The target is a bacterial fluoroacetyl-CoA-specific thioesterase-like domain-containing protein: MKIGIKGDTSFTVTKEMLASQDGDDTLEVFSTPTMVLKIERTAALSVLPFMEEGYTMVGVKIDVQHTAATLEGMKVFVHTELIDISENGKFLTFKAEVSNEKGVIGTGTHVRAIVNKKRFMEKLRAAVSEG

The starting binder is an antibody Fv: VH: EVQLVQSGAEVKKPGSSVKVSCKASGYTFNYGTIHWVRQAPGQGLEWIGEIYLKNGETNYNQKFKDRATLTVDKSTSTAYMELSSLRSEDTAVYYCARQNVFVVKGETIIIWGQGTLVTVSS VL: DIQMTQSPSSVSASVGDRVTITCKASQGIYKALAWYQQKPGKSPKLLIYAVGYKASGVPSRFSDSGSGTDFTLTISSLQPEDFATYFCQQLYSTPYTFGGGTKVEIK

Co-folded model of the target and the binder:
């Protein structure tokens, strides 16, 4: 795991990705929740080859600005880069930039934590059962 | 469907340079990485370098650092590999390969061009 | 540079046989490895990425395993179309080096 690992993906905006599909929004534009999802997936997948067996990661923080609208049928490009690894190696910080065919539409940062799958769930279930 | 189409075979003299092109169709040169790899006749594969399409950042195998130059032309969706000071041991098939770090289900993560034979002889 | 030692260099097997190919990295590379198939006169084709992530259209008989330094590609029931040379490549650090290849011959 090393700083500088890059993630890149692209997709065409579908009707299911529009803000008008997310409830209260009436605009037929690419939704912020979907942009956030794509950033998270791109970052997580970029470091997948460097994960130890039995480990996964969970989202800790996301801080993103959605600065331009995108219509159904336009292409969106997501770029992430691993820019920081905490001293104990647990927390990964990514920068993100999202663009469409016309330019940048979003920027931000995302933090993920590396966790042992089994140990995480055991602790969680024990804590919930604590009486 | 994405395809990488490379320029045709070349015969070069020692000491000269070659510039191999790799044109993408059905693919916008806004994301991912283009790698260059060579294969000498009857031999294995050797990584030359890569160019990151978003910003033009390059990484070279140290063996080729002083002789190889990787570039892209986004307007034509074409990547180039130039190798200078050619020697007979540079005779090989040169491949470009496009890598996305991520794929939507069903897309190929790494695709290869058809290869370009470069023959270096007196 | 990370050296990738691939074995065997060749294998002769019958249709239906199980074929196992190994790659060993000179240092730990986590799961940052790709497997390729190359048929005579053709460019390489990606089979499996990052241990377990098969490329689109790759038959279920192809699988891999490993982490760290030791990696294995398995063809569970060899078919006539699997005649090819197979390569591994580490994707951990530049230069992204390849194994020496394994030529699979079908009798």
């Amino acid at each position: 795991m090393k700083i500088g690992i890059k993630g890149d993906t692209s997709f065409t905006v579908t009707k299911e990705m529009l803000a008008s599909q997310d409830g209260d929004d009436t605009l037929e534009v690419f939704s912020t929740p979907t942009m956030v999802l794509k950033i998270e997936r791109t970052a997580a997948l970029s470091v997948l080859p460097f994960m130890e067996e039995g480990y996964t990661m969970v989202g800790v923080k996301i801080d993103v600005q959605h600065t331009a609208a995108t219509l159904e049928g336009m292409k969106v490009f997501v770029h992430t880069e691993l820019i920081d690894i905490s001293e104990n190696g647990k927390f990964l910080t990514f920068k993100a930039e999202v663009s469409n065919e016309k330019g940048v539409i979003g920027t931000g940062t995302h933090v993920r934590a590396i966790v042992n799958k089994k140990r995480f769930m055991e602790k969680l279930r024990a804590a919930v059962s604590e009486g | 469907e994405v395809q990488l189409v490379q320029s045709g075979a070349e015969v070069k003299k020692p000491g000269s340079s070659v510039k191999v092109s790799c044109k993408a169709s059905g693919y916008t040169f806004n994301y991912g990485t283009i790698h260059w790899v060579r294969q000498a006749p009857g031999q294995g594969l050797e990584w030359i370098g890569e160019i990151y399409l978003k910003n033009g950042e390059t990484n070279y195998n140290q063996k080729f650092k002083d002789r190889a130059t990787l570039t892209v032309d986004k307007s034509t969706s074409t990547a180039y590999m130039e190798l200078s000071s050619l020697r007979s041991e540079d005779t090989a098939v040169y491949y470009c390969a496009r890598q996305n770090v991520f794929v939507v289900k069903g897309e190929t993560i790494i695709i290869w061009g058809q290869g370009t034979l470069v023959t270096v002889s007196s | 540079d990370i050296q990738m030692t691939q074995s065997p260099s060749s294998v002769s097997a019958s249709v239906g046989d199980r074929v196992t190919i190994t790659c060993k990295a000179s240092q730990g590379i986590y799961k940052a490895l790709a497997w390729y198939q190359q048929k005579p006169g053709k460019s390489p084709k990606l089979l499996i990425y990052a241990v377990g992530y098969k490329a689109s259209g790759v038959p279920s008989r192809f699988s891999d395993s490993g982490s760290g330094t030791d990696f294995t590609l398995t063809i569970s029931s060899l078919q006539p179309e699997d005649f090819a040379t197979y390569f591994c490549q580490q994707l951990y650090s530049t230069p992204y080096t390849f194994g020496g290849g394994t030529k699979v011959e079908i009798k």

The site spans target strands around Asp8 and Phe77, a helix carrying Leu45, Pro49 and Phe50, and an acidic loop with Glu52 and Glu53. Numbering is sequential along each chain, and residues not marked heavy-chain or light-chain belong to the target. All structures and binding changes here are computed, and none is confirmed by measurement. Each step mutates the template, the best design so far.

## Step 1

Problem: Phenylalanine goes in place of heavy-chain Tyr31, which touches Asp8 and Phe77 and hydrogen-bonds to Ser10. Arginine goes in place of light-chain Tyr30, which lies against Phe50 and Glu52. Is this variant a poorer binder?

Solution: No, it is predicted to bind better, and becomes the template. The phenylalanine loses the hydrogen bond but adds Thr9 and His79. The arginine forms a salt bridge with Glu52 and bonds to the Phe50 backbone. Positive charge plausibly suits this acidic loop, though either mutation could be responsible.

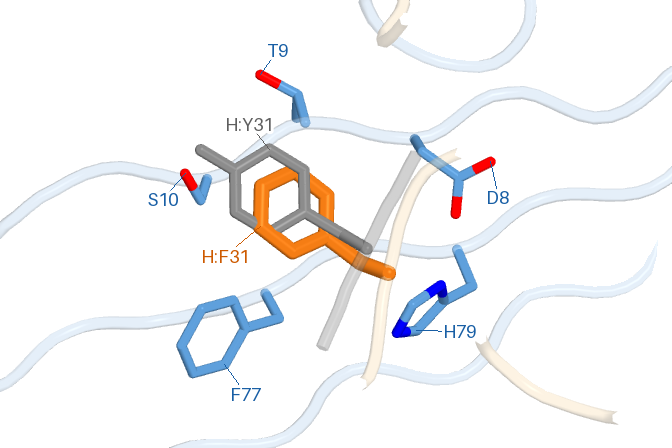
Phenylalanine (new, orange) in place of heavy-chain Tyr31 (old, gray), with target Asp8, Ser10, Phe77 and His79 (blue). Each close-up shows one of several predicted models, with close polar atoms joined by dashes; only those that persist from model to model count as bonds in the text.

## Step 2

Problem: Heavy-chain Asn100 only grazes Asp8. Is threonine in its place beneficial, detrimental or neutral?

Solution: Neutral, by prediction, so the template stays. Threonine is also small and polar, and makes the same marginal contact.

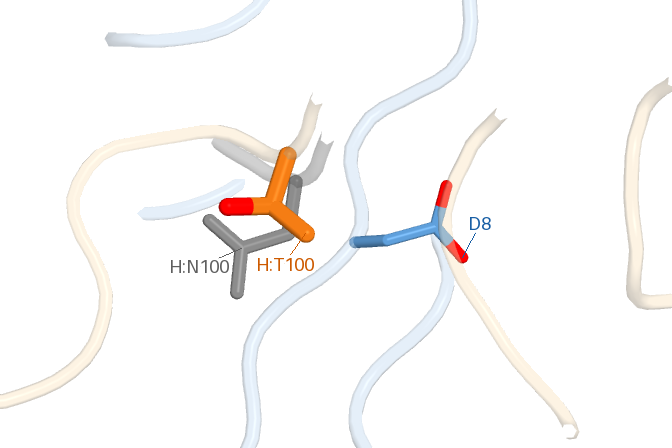
Threonine in place of heavy-chain Asn100, with target Asp8.

## Step 3

Problem: Heavy-chain Val104 just brushes Ser10. Does aspartate in its place affect binding?

Solution: It seems to: predicted binding improves, and the mutation is kept. The aspartate rests against Phe11, while light-chain Arg30 loses its backbone bond. These contacts hardly explain the gain, though attraction to the target's Lys38 and Arg41 may contribute.

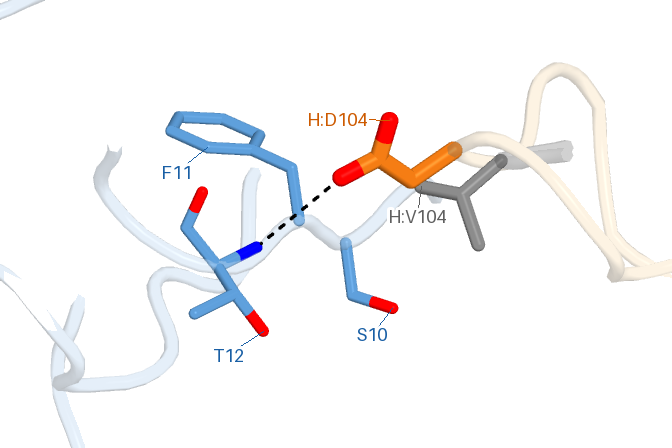
Aspartate in place of heavy-chain Val104, with target Ser10, Phe11 and Thr12.

## Step 4

Problem: Leucine goes in place of light-chain Arg30, which contacts Phe50 and Glu52, and asparagine in place of light-chain Leu91, which skims Phe50. Is this a poorer binder than the template?

Solution: Yes, it is modelled as poorer. The new leucine keeps Phe50 but loses Glu52, and the asparagine makes little contact. Removing a positive charge beside the acidic loop may be the cost, but neither mutation is tested alone.

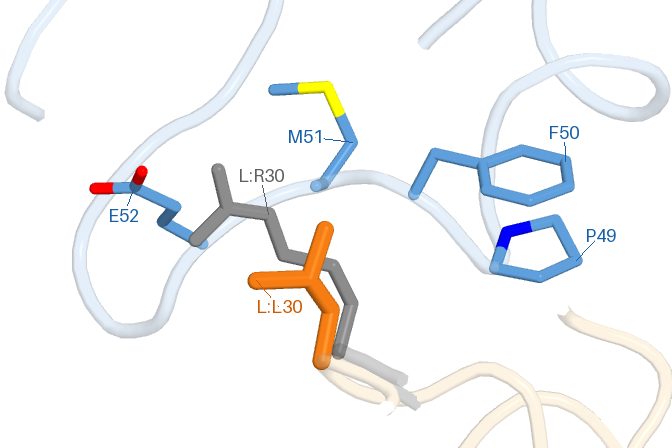
Leucine in place of light-chain Arg30, with target Pro49 through Glu52.

## Step 5

Problem: Histidine goes in place of heavy-chain Lys54, which touches His79 and pairs with Glu97. Glutamate goes in place of light-chain Tyr49, which rests on Pro49, and methionine in place of light-chain Leu91, at the edge of Phe50. Beneficial, detrimental or neutral?

Solution: Strongly detrimental in the prediction. The histidine meets Glu97 without a salt bridge, the glutamate finds no stable partner, and the methionine stays peripheral. The antibody also shifts on the target, perhaps because both chains lose a foothold.

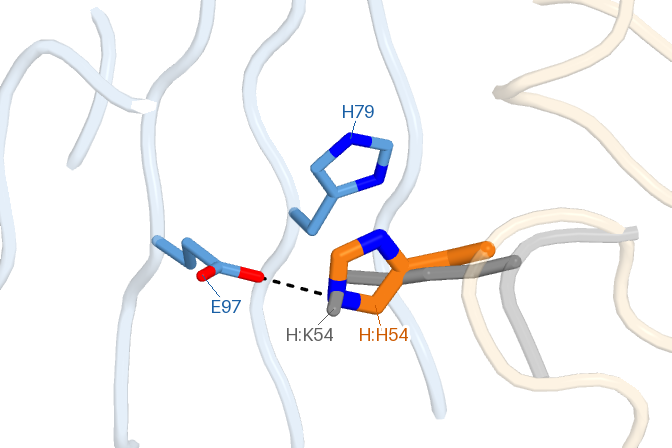
Histidine in place of heavy-chain Lys54, with target His79 and Glu97.

## Step 6

Problem: Leucine goes in place of heavy-chain Asn100, which grazes Asp8, and phenylalanine in place of light-chain Tyr53, which leans on Leu48. Does binding change?

Solution: It seems to: computed binding weakens. The phenylalanine still meets Leu48, but the leucine has no lasting contact, and heavy-chain Val101 loses Leu45. A disturbed heavy-chain loop is one possible cause.

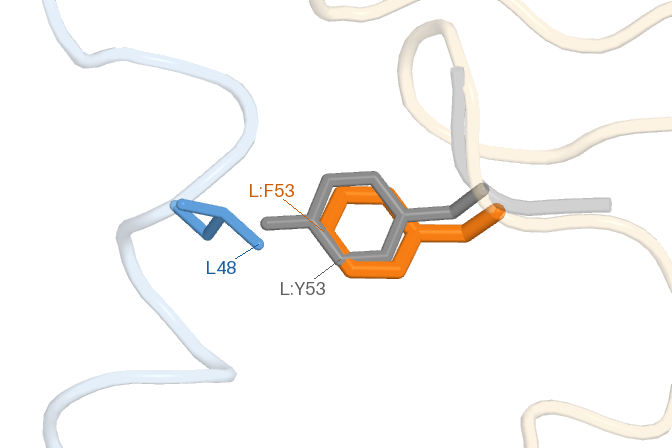
Phenylalanine in place of light-chain Tyr53, with target Leu48.

## Step 7

Problem: Arginine goes in place of heavy-chain Gly32, and proline in place of heavy-chain Val101. Both original backbones hydrogen-bond to Asp8, and the valine also touches Gly7, Leu45 and Ser46. Is this a poorer binder?

Solution: Yes, it is expected to be. The arginine gains a salt bridge with Asp8, but the proline disengages and the antibody shifts. Proline has no backbone NH to donate, which may disrupt pairing with the target strand, though the bulky arginine could also interfere.

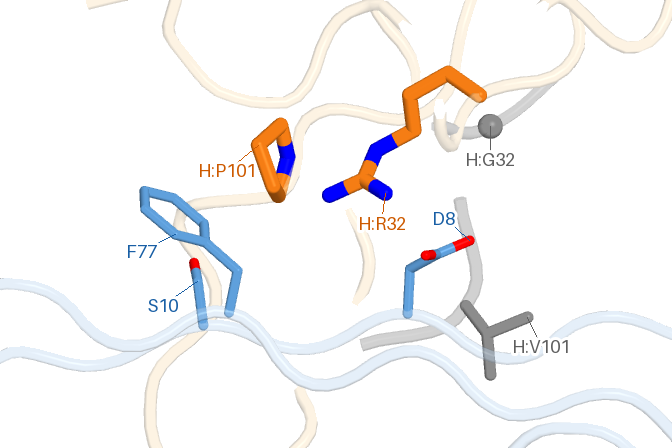
Proline and arginine in place of heavy-chain Val101 and Gly32, with the old binder overlaid on the new pose and target Asp8, Ser10 and Phe77.

## Step 8

Problem: Tryptophans go in place of light-chain Ile29, which brushes Pro49, and light-chain Arg30, which contacts Phe50 and Glu52. Is the pair beneficial, detrimental or neutral?

Solution: Detrimental, as modelled. The first tryptophan reaches Glu52, the second only skims the surface, and light-chain Lys31 loses its salt bridge with Glu53. Two large neutral rings probably fit this acidic edge poorly.

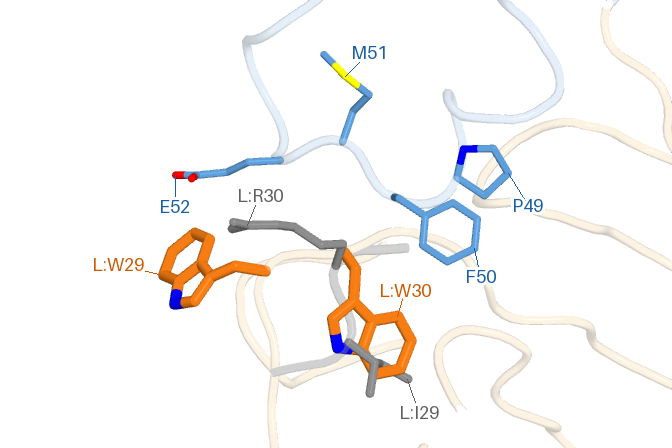
Tryptophans in place of light-chain Ile29 and Arg30, with target Pro49 through Glu52.

## Step 9

Problem: Heavy-chain Tyr52 lies against Lys6 and Asp8, hydrogen-bonding to the latter. Does leucine in its place affect binding?

Solution: It seems to: predicted binding weakens sharply. The leucine keeps only Lys6, and heavy-chain Phe31 slips off Asp8, Thr9 and Ser10. A flat ring may help seat the heavy chain in a way a branched side chain cannot.

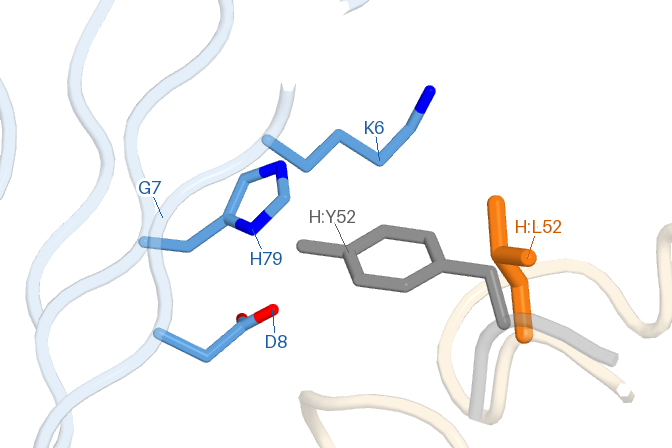
Leucine in place of heavy-chain Tyr52, with target Lys6, Gly7, Asp8 and His79.

## Step 10

Problem: Aspartate goes in place of heavy-chain Phe102, which touches Leu45 and bonds to Thr9 through its backbone. Serine goes in place of heavy-chain Asp104, which meets Phe11. Is this a poorer binder?

Solution: Yes, by prediction. Neither new residue holds a contact with the target, which likely loosens this loop's grip. Their separate effects are unresolved.

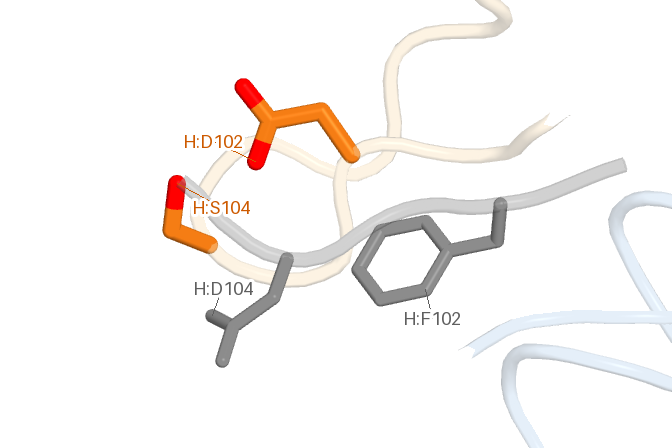
Aspartate and serine in place of heavy-chain Phe102 and Asp104, with the old binder overlaid on the new pose.

## Step 11

Problem: Leucine goes in place of heavy-chain Val101, which touches Gly7, Leu45 and Ser46 and pairs backbones with Asp8. Aspartate again goes in place of heavy-chain Phe102, which contacts Thr9 and Leu45. Beneficial, detrimental or neutral?

Solution: Strongly beneficial in the prediction, and this becomes the template. The leucine retains the valine's contacts, packs against Asp8 and adds a backbone hydrogen bond to Thr9. The new aspartate makes little contact, while heavy-chain Asp104 gains a salt bridge with Arg41. Leucine may fill the space between strand and helix better, though it is never tested alone. The phenylalanine is evidently dispensable in this setting.

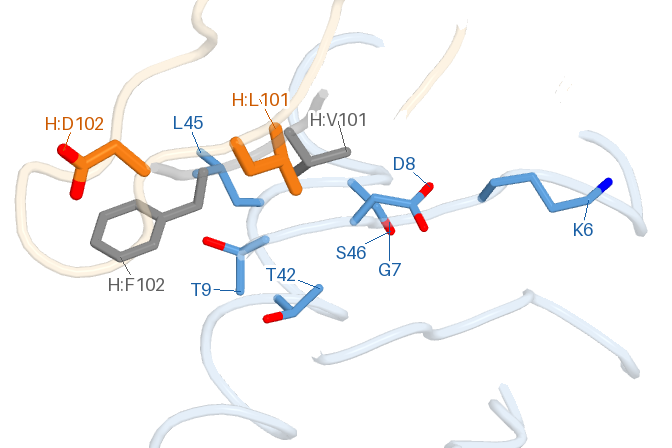
Leucine and aspartate in place of heavy-chain Val101 and Phe102, with target Gly7, Asp8, Thr9, Leu45 and Ser46.

## Step 12

Problem: Glutamate goes in place of heavy-chain Thr28, which grazes Lys75 and Phe77, and asparagine in place of heavy-chain Phe31, which covers Asp8 through Ser10 and Phe77. Tyrosine goes in place of light-chain Lys31, which bonds to the Pro49 backbone and pairs with Glu53. Does binding change?

Solution: It seems to: modelled binding improves, and all three mutations join the template. The glutamate has no steady partner, but the asparagine hydrogen-bonds to the Thr9 backbone. The tyrosine keeps the backbone bond and trades the salt bridge for packing against Pro49, Met51 and Glu53, while light-chain Ser67 bonds to Glu53. The added packing and hydrogen bonds may share the credit.

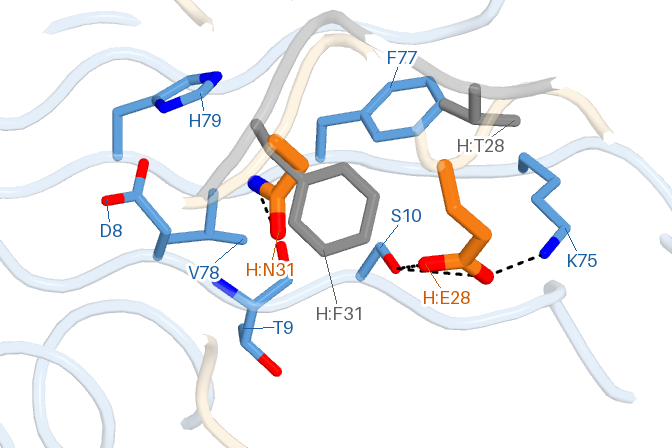
Asparagine and glutamate in place of heavy-chain Phe31 and Thr28, with target Asp8, Thr9, Lys75, Phe77 and His79.

## Step 13

Problem: Heavy-chain Glu107 scarcely reaches Leu45. Does aspartate in its place make a poorer binder?

Solution: Yes, predicted binding is weaker. The shorter acid makes the same faint contact, so the interface offers no clear explanation.

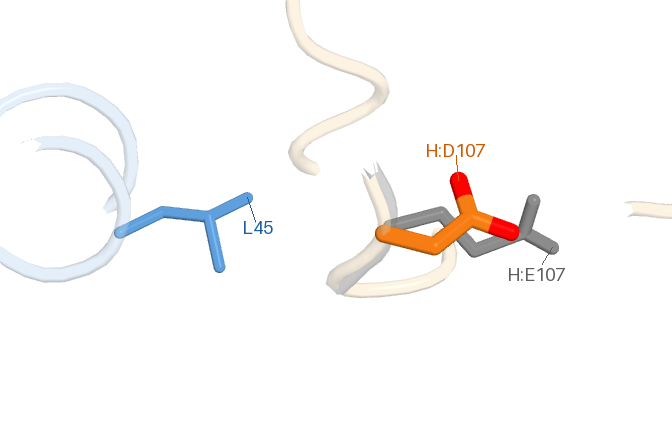
Aspartate in place of heavy-chain Glu107, with target Leu45.

## Step 14

Problem: Glutamine goes in place of heavy-chain Leu101, which spans strand and helix, and tyrosine in place of heavy-chain Asp104, now paired with Lys38 and Arg41. Tryptophan goes in place of light-chain Tyr49, which rests on Pro49. Beneficial, detrimental or neutral?

Solution: Strongly detrimental, as computed. The glutamine retains only Leu45 and the Asp8 backbone bond, both salt bridges vanish, and the tryptophan hardly meets Pro49. Losses of packing and charge pairing probably add up.

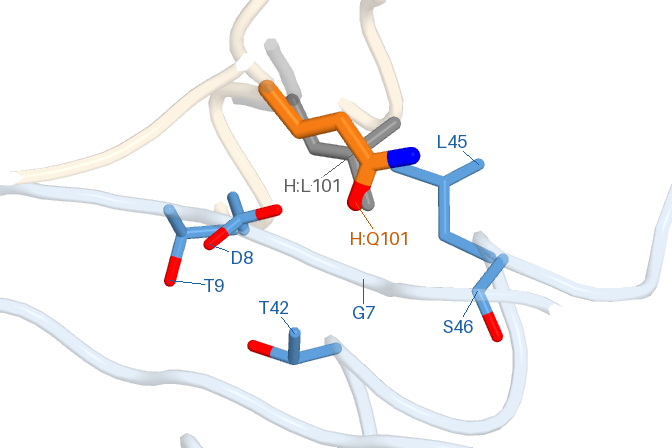
Glutamine in place of heavy-chain Leu101, with target Gly7, Asp8, Thr9, Leu45 and Ser46.

## Step 15

Problem: Heavy-chain Tyr52 still touches Lys6 and hydrogen-bonds to Asp8. Does histidine in its place affect binding?

Solution: It doesn't appear to in the prediction, so the template stays. Like leucine in step 9, histidine keeps only Lys6. This suggests that the ring matters more than the hydrogen bond, although the two templates differ.

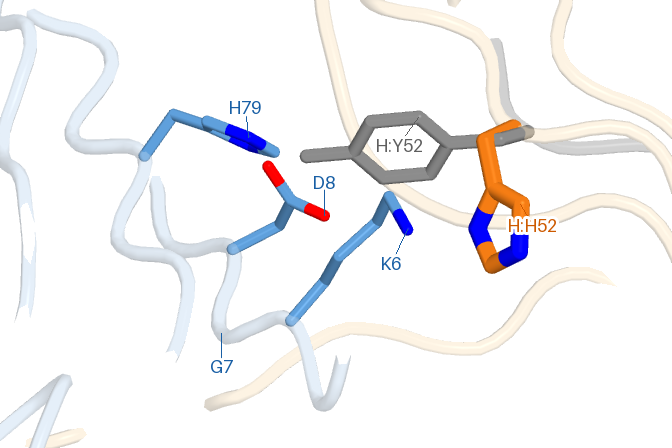
Histidine in place of heavy-chain Tyr52, with target Lys6, Gly7, Asp8 and His79.

## Step 16

Problem: Light-chain Tyr53 leans on Leu48. Does histidine in its place make a poorer binder?

Solution: No, it is predicted to be about equivalent, and the template is unchanged. Histidine also meets Leu48, so a smaller ring seems sufficient.

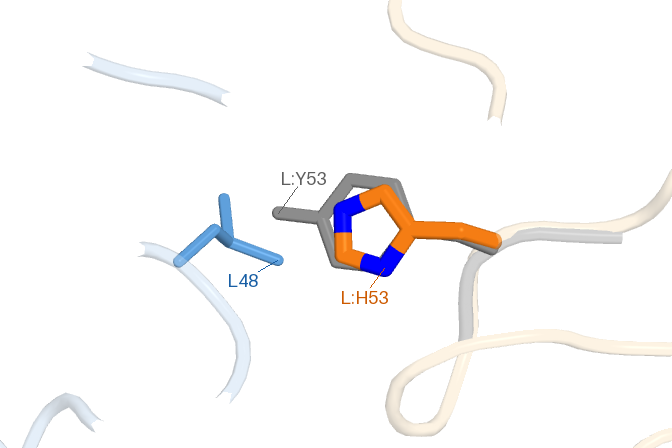
Histidine in place of light-chain Tyr53, with target Leu48.

## What the target wants

The best design comes from step 12 and is predicted to bind far better than the start: VH: EVQLVQSGAEVKKPGSSVKVSCKASGYEFNNGTIHWVRQAPGQGLEWIGEIYLKNGETNYNQKFKDRATLTVDKSTSTAYMELSSLRSEDTAVYYCARQNLDVDKGETIIIWGQGTLVTVSS VL: DIQMTQSPSSVSASVGDRVTITCKASQGIRYALAWYQQKPGKSPKLLIYAVGYKASGVPSRFSDSGSGTDFTLTISSLQPEDFATYFCQQLYSTPYTFGGGTKVEIK

It carries heavy-chain Glu28, Asn31, Leu101, Asp102 and Asp104, plus light-chain Arg30 and Tyr31.

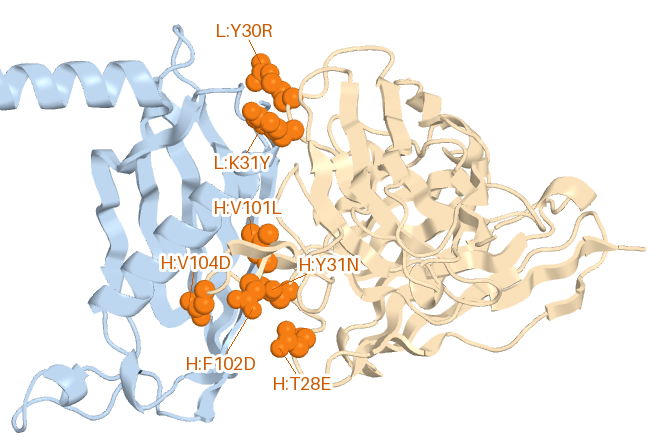
The final complex, with the target pale blue, the binder pale orange and the mutated side chains as orange spheres.

At the center, the predictions favor a hydrophobic side chain like heavy-chain Leu101, reaching the helix while its backbone bonds to Asp8 and Thr9. Along the strands, they favor a hydrogen-bonding residue at heavy-chain 31 and an aromatic ring at heavy-chain 52. Light-chain tyrosines 31, 49, 53 and 92 cover the hydrophobic patch from Leu48 to Met51.

Around that core, they favor matched charges: heavy-chain Asp104 with target Lys38 and Arg41, heavy-chain Lys54 with target Glu97, and light-chain Arg30 with target Glu52. Heavy-chain Glu57 also pairs with target Lys6, but is never varied.

The predictions argue against leucine at heavy-chain 52 and a shorter acid at heavy-chain 107. Less certainly, because these mutations come in groups, they also disfavor proline or glutamine at heavy-chain 101, tryptophans at light-chain 29 and 30, replacing light-chain Tyr49, and removing the charges at heavy-chain 54 and 104 or light-chain 30.